A tyrosine on a strand, with further tyrosines in the loops around it, was the landmark of this site on the cyclophilin-like domain-containing protein from an unclassified Thalassolituus. The binder was a 123-residue nanobody. Every structure and binding outcome here was computed, and none was measured.

Target sequence: MTVNKDILRGNQMTVPVIIEVGAIEIPAILNDTVTAAAFAEQLPFTVRVSRYEHDYCGSADDLPCDTSQLRDGWSNGDIGYGAGYFSILFSGEDESAVYKDMMIIGHVDEAYLERIAKLDASLTVTVRRT

Starting nanobody: QVQLQESGGGLVQAGSSLRLACAATGSSIDRYDLGWYRQAPGKQRGMVAIIDFMGDTNYADSVKGRFTISRDNAKNTVYLQMNSLKPEDTATYYCHAELGGPWILSGGEYEYWGQGTQVTVSS

Predicted starting complex, target first:
């Protein structure tokens, strides 16, 4: 029974979500940042995004941000939210450390990264609770 | 690192059209805000047209309705279509690129300039 308590405590630190893109549902987890918590409160969240070299990006309303939680760079699969934008970062992690002050709010299931990288140039993305 | 190269300048008569092109090399420009600036002798460099990474445009009042900025990210190129040219449009035209969105680069390299192309409009 100790294993079940540890699993439950770990799962309660993060918020599982689904990223809907057309007929595709991509599992993701929101982290425990102030911004991620505020983002979770406004779900479902719908945004029109376009594909760029390393991300799908679209305009989004500002959310609260704890500047001590900003990071340099990203890992592929990270979800960014800040400075008026929502992003799904699907590539470029090895060169990303030069980018400063990134607000990372979550991460997609990495099994989907190759599929994400090949989606349409313009998408409607909906994020919802599981 | 982005390098920018302008082309398409020249000597034309008033009322003519020109199309400037700015080809970028080194990195993709698709995440960059792009622009055309111009400088006439004895004047400061001024904005002519900008197109952000999402495709939204803004123009100097003196060129609205006559000039059109566009971008072709697949060709790594930004264009300025200049119609109904006037002698006051005579200037060196510079291509400009600046990283778009919330991203901040360490080391301070956020913008790049081309070498310029001359446009001369005779009356």
């Amino acid at each position: 029974m100790t294993v079940n308590k540890d699993i439950l405590r770990g799962n309660q630190m993060t918020v599982p979500v689904i990223i809907e893109v057309g007929a595709i549902e991509i599992p993701a987890i929101l982290n425990d940042t102030v911004t991620a918590a505020a983002f979770a409160e406004q779900l479902p969240f719908t945004v029109r995004v376009s594909r760029y070299e390393h991300d799908y990006c679209g305009s989004a309303d500002d959310l609260p941000c704890d500047t001590s939680q900003l990071r340099d760079g990203w890992s592929n699969g990270d979800i960014g939210y800040g400075a008026g934008y929502f992003s799904i970062l699907f590539s470029g992690e090895d060169e990303s450390a030069v980018y400063k002050d990134m607000m990372i709010i979550g991460h997609v299931d990495e099994a989907y990264l190759e599929r994400i990288a090949k989606l349409d140039a313009s998408l409607t993305v909906t994020v919802r609770r599981t | 690192q982005v390098q920018l190269q302008e082309s398409g300048g020249g000597l034309v008569q008033a009322g003519s059209s020109l199309r400037l092109a700015c080809a970028a090399t080194g990195s993709s420009i698709d995440r960059y805000d792009l622009g055309w600036y111009r400088q006439a002798p004895g004047k400061q460099r001024g904005m002519v047209a900008i197109i952000d990474f999402m495709g939204d445009t803004n123009y100097a009042d003196s060129v609205k309705g006559r000039f059109t900025i566009s971008r072709d990210n697949a060709k790594n190129t930004v264009y300025l279509q200049m119609n109904s040219l006037k002698p006051e449009d005579t200037a060196t035209y510079y291509c400009h690129a600046e990283l778009g969105g919330p991203w901040i680069l360490s080391g301070g390299e956020y913008e790049y300039w081309g070498q310029g192309t001359q446009v001369t409009v005779s009356s």

Residues were numbered sequentially along each chain, not by an antibody scheme. In the starting model, CDR1 and CDR2 lay over the target's Tyr52, Cys57 and Tyr85, the strand tyrosine. CDR3 reached from there to the target loop running from Val98 to Met102. Each round applied one or more swaps to the running best, which at first was this starting design.

Round 1 tried F53E+G101R+P102E+S106G. The binder's Phe53 had rested against target Tyr52, Cys57 and Tyr85, with a backbone hydrogen bond to Tyr52. In CDR3, Gly101 had grazed target Tyr85, Pro102 had leaned on it, and Ser106 had hydrogen-bonded to the backbone of target Val98 while touching Lys100. The swaps were predicted to make the nanobody bind far worse. No reliable pose emerged. A carboxylate in place of a ring among tyrosines was a plausible cause, but no swap could be singled out.

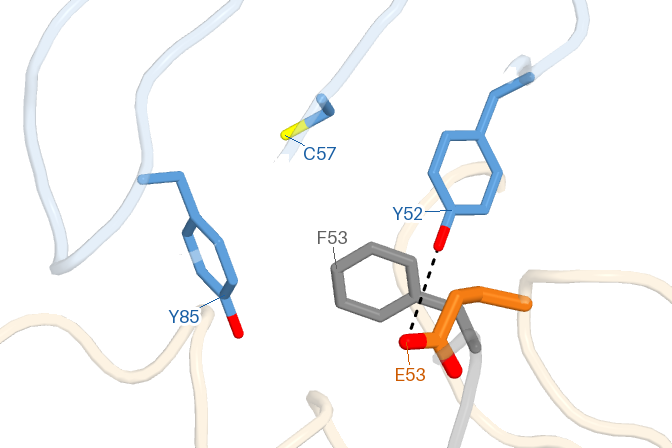
Close-up of F53E near target Tyr52, Cys57 and Tyr85, with the old side chain in gray, the new one in orange and target residues in blue. In every panel, a dashed line is a polar contact in that particular model; the text goes by what most predictions agree on, which may be fewer bonds.

Round 2 tried G101K+P102A+S106E, all in CDR3, where Gly101 and Pro102 had faced target Tyr85 and Ser106 had met target Val98 and Lys100. The computed verdict was improved binding, and the variant became the running best. Glu106 kept the backbone-to-backbone bond with target Val98 and added a salt bridge to Lys100. Ala102 still lay on target Tyr85, while Lys101 only brushed target Ala83. The new charge pair was the likeliest explanation, although S106E was never tested alone.

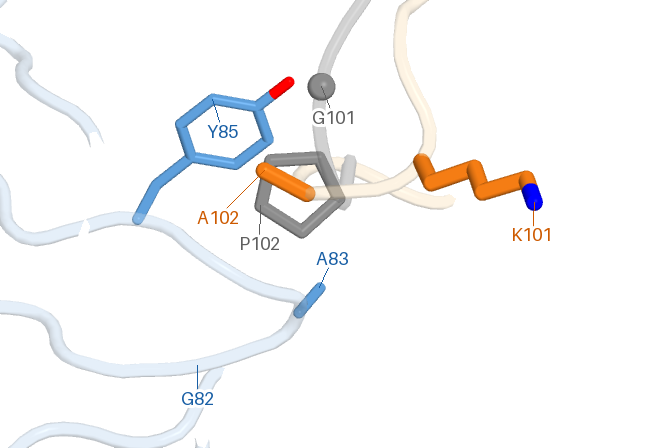
P102A and G101K beside target Gly82, Ala83 and Tyr85.

Round 3 considered I104R, at a CDR3 residue whose backbone had hydrogen-bonded to that of target Lys100. Relative to the running best, predicted affinity was sharply lowered. The nanobody could no longer be placed with confidence. Arginine can make the same backbone bond, so the contacts did not explain the loss.

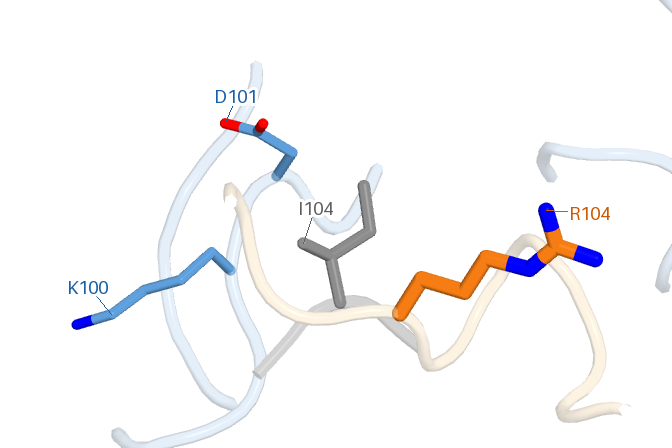
I104R beside target Lys100 and Asp101.

Round 4 combined D30L+F53L+L99R+I104V. Asp30 in CDR1 had touched target Tyr52 and bonded to the backbone of target Glu53, close to its like charge. Phe53 had covered target Tyr52, Cys57 and Tyr85, Leu99 had lain on target Tyr99, and Ile104 had paired with the backbone of target Lys100. Following these swaps, the target was expected to be bound far worse than by the running best. The model gave no dependable pose. Disturbed packing against the tyrosines may have contributed, but the blame could not be divided.

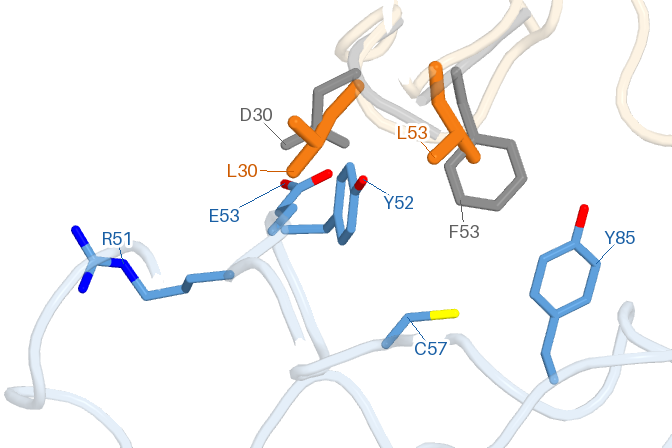
F53L and D30L, laid onto the earlier pose, with target Tyr52, Glu53, Cys57 and Tyr85.

Round 5 tried L105R in CDR3, where the leucine had sat against target Tyr99. In the prediction, this rendered the nanobody a much less potent binder. Arg105 found no lasting contact with the target. Leucine offers a compact, nonpolar surface to an aromatic ring, and the flexible, charged arginine probably could not replace it.

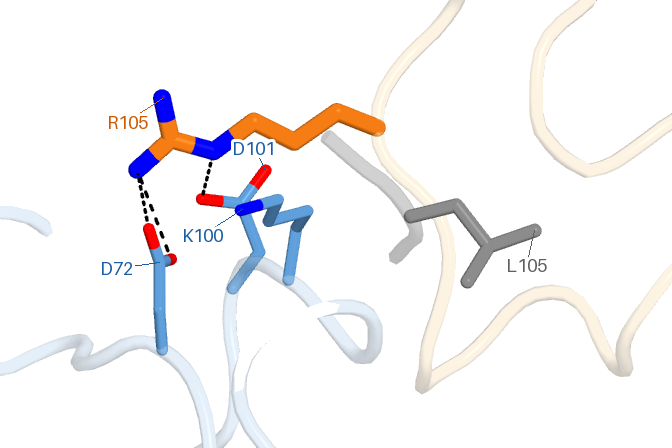
L105R, with the old binder laid onto the new pose, near target Asp72, Lys100 and Asp101.

Round 6 brought R31W+W103G+I104L+L105D. Arg31 in CDR1 had formed a salt bridge with target Asp55 and lain along Tyr52 and Cys57. The binder's Trp103 had nestled among target Asp55, Trp74, Leu89, Tyr99 and Met102, while its neighbours Ile104 and Leu105 had engaged target Lys100 and Tyr99, respectively. In silico, the set lowered affinity greatly. No trustworthy complex was found. Removing a salt bridge, a large ring and a nonpolar contact together offered several possible causes.

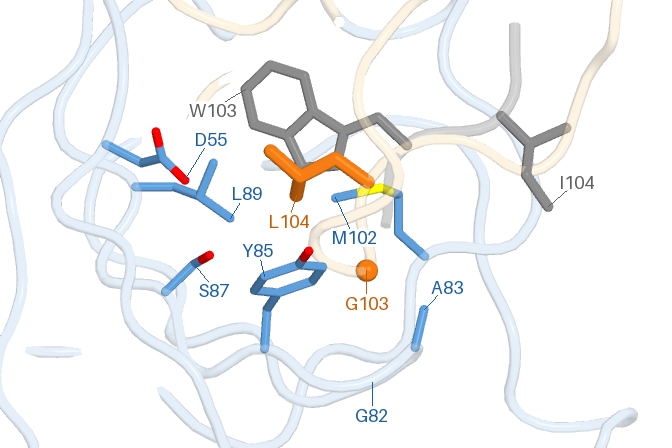
W103G and I104L, laid onto the earlier pose, with target Asp55, Tyr85, Leu89 and Met102.

Round 7 tried A102P, restoring the original proline where the binder's alanine had touched target Tyr85. The swap was predicted to make the nanobody bind better, and it was carried forward. Pro102 kept the contact with target Tyr85 and also reached Ala83. Its ring added nonpolar surface and may have stiffened CDR3 in a suitable shape. The running best now differed from the start by G101K+S106E, which suggested that round 2 had gained despite its alanine.

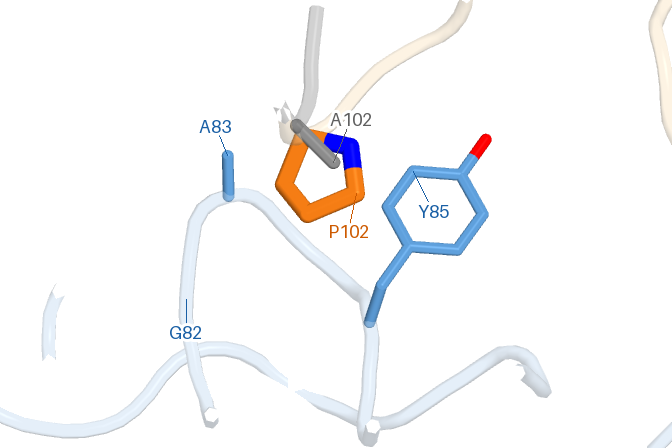
A102P beside target Gly82, Ala83 and Tyr85.

Round 8 tried D52N, at a CDR2 aspartate with no persistent target contact. The modelled verdict was worsened binding. Asn52 made no persistent contact either, so the contacts left this result unexplained.

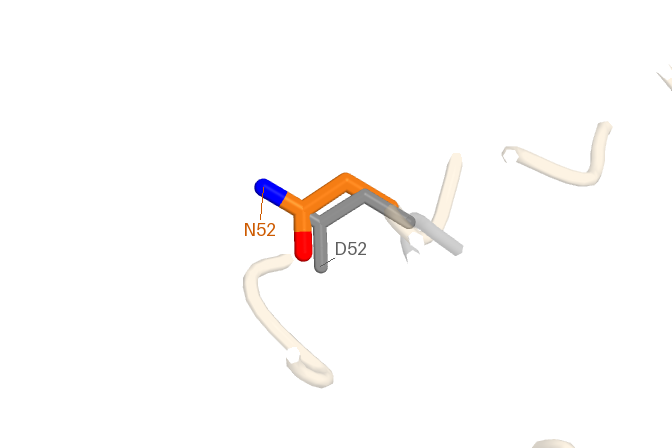
D52N, with no target residue near enough to be drawn.

Round 9 considered F53L alone. The binder's phenylalanine had packed with target Tyr52, Cys57 and Tyr85, and its backbone had bonded to Tyr52. Against the running best, computed affinity fell steeply. No convincing pose remained. In this background, the smaller leucine probably could not fill the space that the flat ring had occupied.

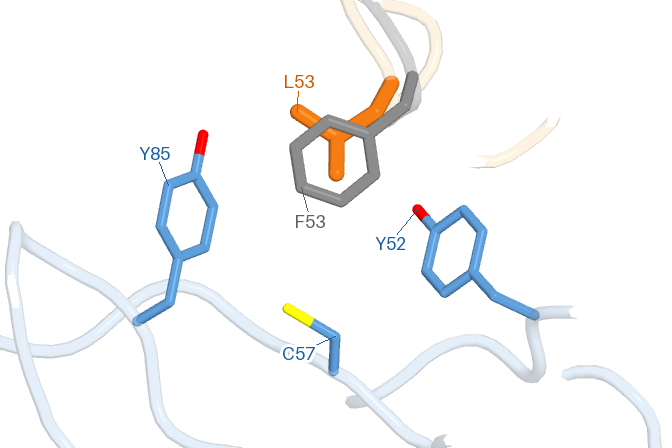
F53L among target Tyr52, Cys57 and Tyr85.

Round 10 combined D52G+F53L+K101G+G107S. The binder's Asp52 and Gly107 had made no steady contact, Lys101 had skimmed target Tyr85, and Phe53 had held its place on target Tyr52, Cys57 and Tyr85. Following these swaps, the target was predicted to be bound better, and all four entered the running best.

Leu53 lay against target Tyr52 and Tyr85, with its backbone hydrogen bond now going to Tyr85. Gly52 lightly touched target Tyr85, Gly101 brushed target Gly82, Ala83 and Tyr85, and Ser107 had no stable partner. Elsewhere, the binder's Asp33 gained packing and a hydrogen bond with target Tyr85, and its Met54 reached target Tyr52, while its Asp30 left target Tyr52 and the like-charged Glu53. The binder seemed to have settled differently, perhaps because glycine at position 52 gave CDR2 room to move. That would explain why leucine was now accepted, though no variant isolated the cause.

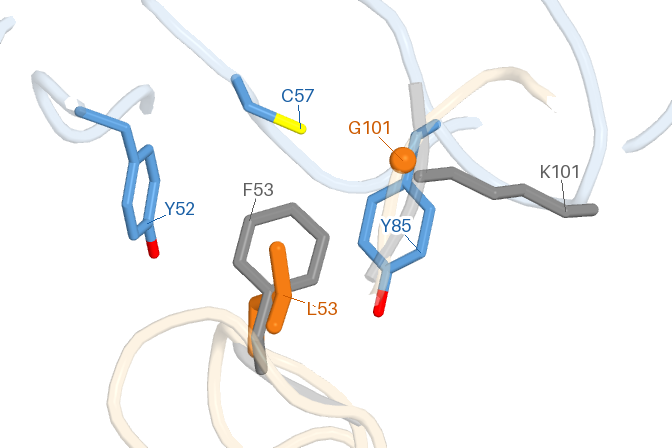
F53L and K101G, with the old binder laid onto the new pose, near target Tyr52, Cys57 and Tyr85.

Round 11 tried L105E, at the CDR3 leucine that still rested on target Tyr99. This rendered the modelled binder far less potent. Glu105 only grazed target Lys100 and Asp101. Since both charges had now fared badly here, the common cause was probably the loss of nonpolar packing on the tyrosine.

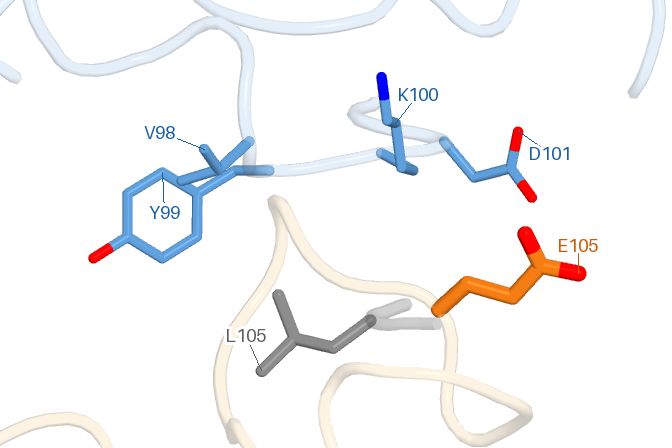
L105E beside target Val98, Tyr99, Lys100 and Asp101.

Round 12 tried W103F+E109D+E111D in CDR3. Trp103 had contacted target Trp74, Tyr99 and Met102, Glu109 had just reached target Val98, and Glu111 had lacked a regular partner. In silico, the swaps lowered affinity. Phe103 kept target Tyr99 and Met102 but lost Trp74, and neither new aspartate held a contact. The smaller ring was the likely cause, although this round alone could not establish that.

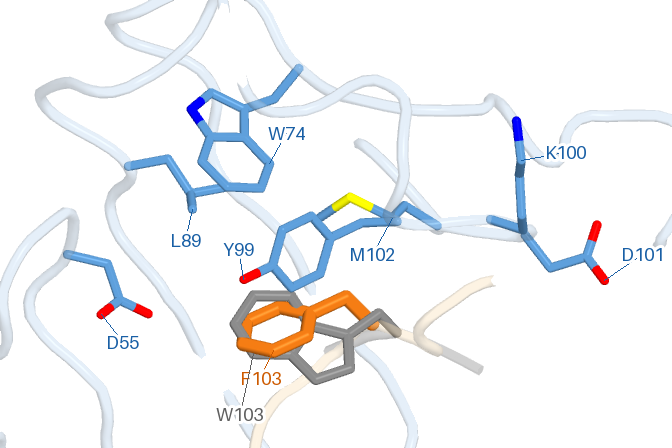
W103F with target Asp55, Trp74, Leu89, Tyr99 and Met102.

Round 13 applied I104R to the current running best, in which Ile104 had bonded to the backbone of target Lys100 and also leaned on Asp101. The nanobody was predicted to bind about as well as before, and the swap was not kept. Arg104 preserved both contacts, with no salt bridge to target Asp101. That fitted a position working mainly through its backbone, but the large loss in round 3 implied that such tolerance depended on the rest of the design.

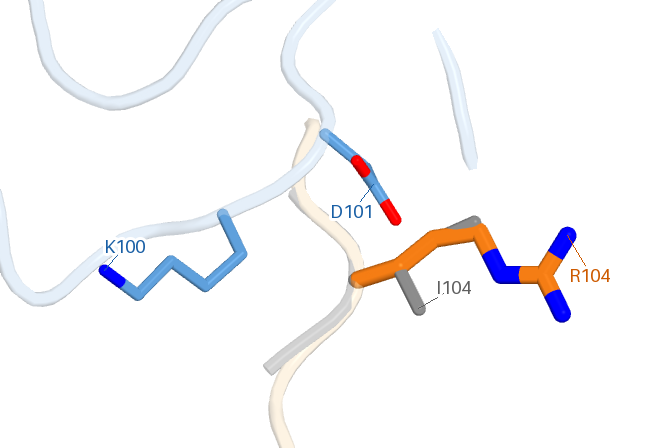
I104R next to target Lys100 and Asp101.

Round 14 tested W103F by itself, replacing the indole that had spanned target Trp74, Tyr99 and Met102. The predicted verdict was worsened binding. Phe103 again missed target Trp74, and its neighbours shifted too. Ile104 moved its backbone bond from target Lys100 to Asp101, Leu105 came off target Tyr99, and Glu106 came off target Lys100. Tryptophan therefore appeared both to reach further and to keep CDR3 aligned with the target loop.

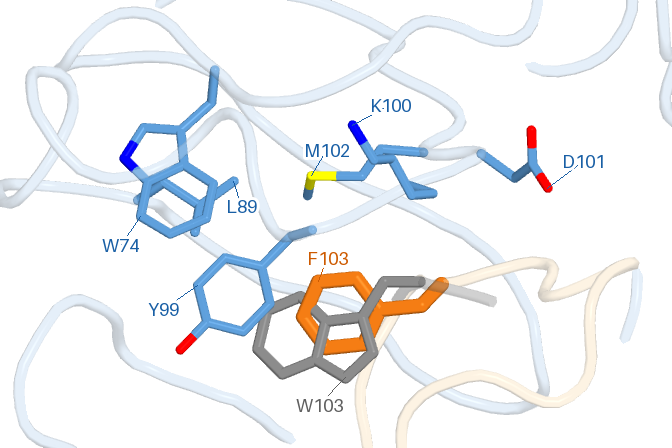
W103F among target Trp74, Leu89, Tyr99 and Met102.

Round 15 considered M54H+G101I+E106F. Met54 in CDR2 had lain on target Tyr52 and Gly58. In CDR3, Gly101 had skimmed target Gly82, Ala83 and Tyr85, and Glu106 had rested against target Lys100. Relative to the running best, expected affinity was much lower. The model settled on no clear pose. A more polar ring at 54, crowding at 101 or the lost charge at 106 could each have played a part.

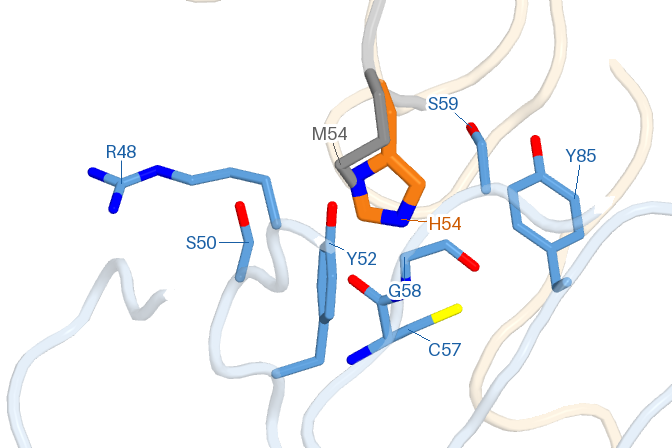
M54H, laid onto the earlier pose, with target Tyr52, Cys57, Gly58 and Tyr85.

Round 16 tried D33Y+L99M+G100S. Asp33 in CDR1 had touched and hydrogen-bonded to target Tyr85. In CDR3, Leu99 had packed against target Tyr99 and Gly100 had grazed target Tyr85. Following these swaps, the target was predicted to be bound far worse. No pose could be trusted. Larger side chains may have crowded target Tyr85 and broken its hydrogen bond, but the swaps were not separated.

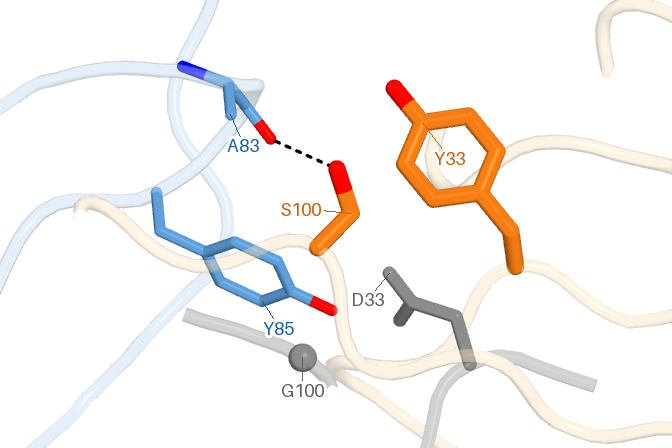
G100S and D33Y beside target Ala83 and Tyr85.

The overall best was the design from round 10, which differed from the start by D52G+F53L+S106E+G107S. It was predicted to bind far better than the starting nanobody, and its interface was modelled with confidence.

Final sequence: QVQLQESGGGLVQAGSSLRLACAATGSSIDRYDLGWYRQAPGKQRGMVAIIGLMGDTNYADSVKGRFTISRDNAKNTVYLQMNSLKPEDTATYYCHAELGGPWILESGEYEYWGQGTQVTVSS

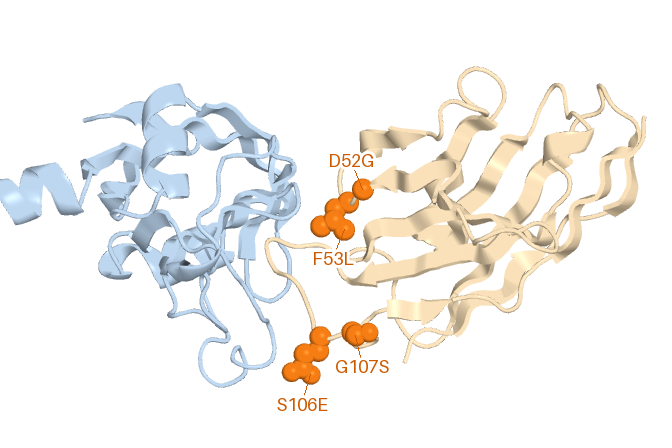
The whole final complex, with the target in pale blue, the binder in pale orange and side chains that differ from the start as orange spheres.

The predictions favored a binder that met the target's aromatic residues with nonpolar CDR3 side chains. Single swaps supported tryptophan at 103 against target Trp74, Tyr99 and Met102, and leucine at 105 on target Tyr99. They also supported proline over alanine at 102, which ended up against target Gly80, Tyr81 and Ser87. Position 104 supplied a backbone bond to target Lys100, with isoleucine the safer choice. Glutamate at 106 beside target Lys100 and leucine at 99 on target Tyr99 had support only from contacts and combined swaps.

Across CDR1 and CDR2, the favored model paired Arg31 with target Asp55, Asp33 with target Tyr85 and Asp56 with target Ser59, while nonpolar residues at 53 and 54 covered target Tyr52. Position 53 preferred phenylalanine in the earlier setting and accepted leucine only alongside D52G+K101G+G107S. The predictions argued against either charge at 105, a smaller residue at 103 and asparagine at 52, and against assuming that a swap would behave the same way once other positions had changed.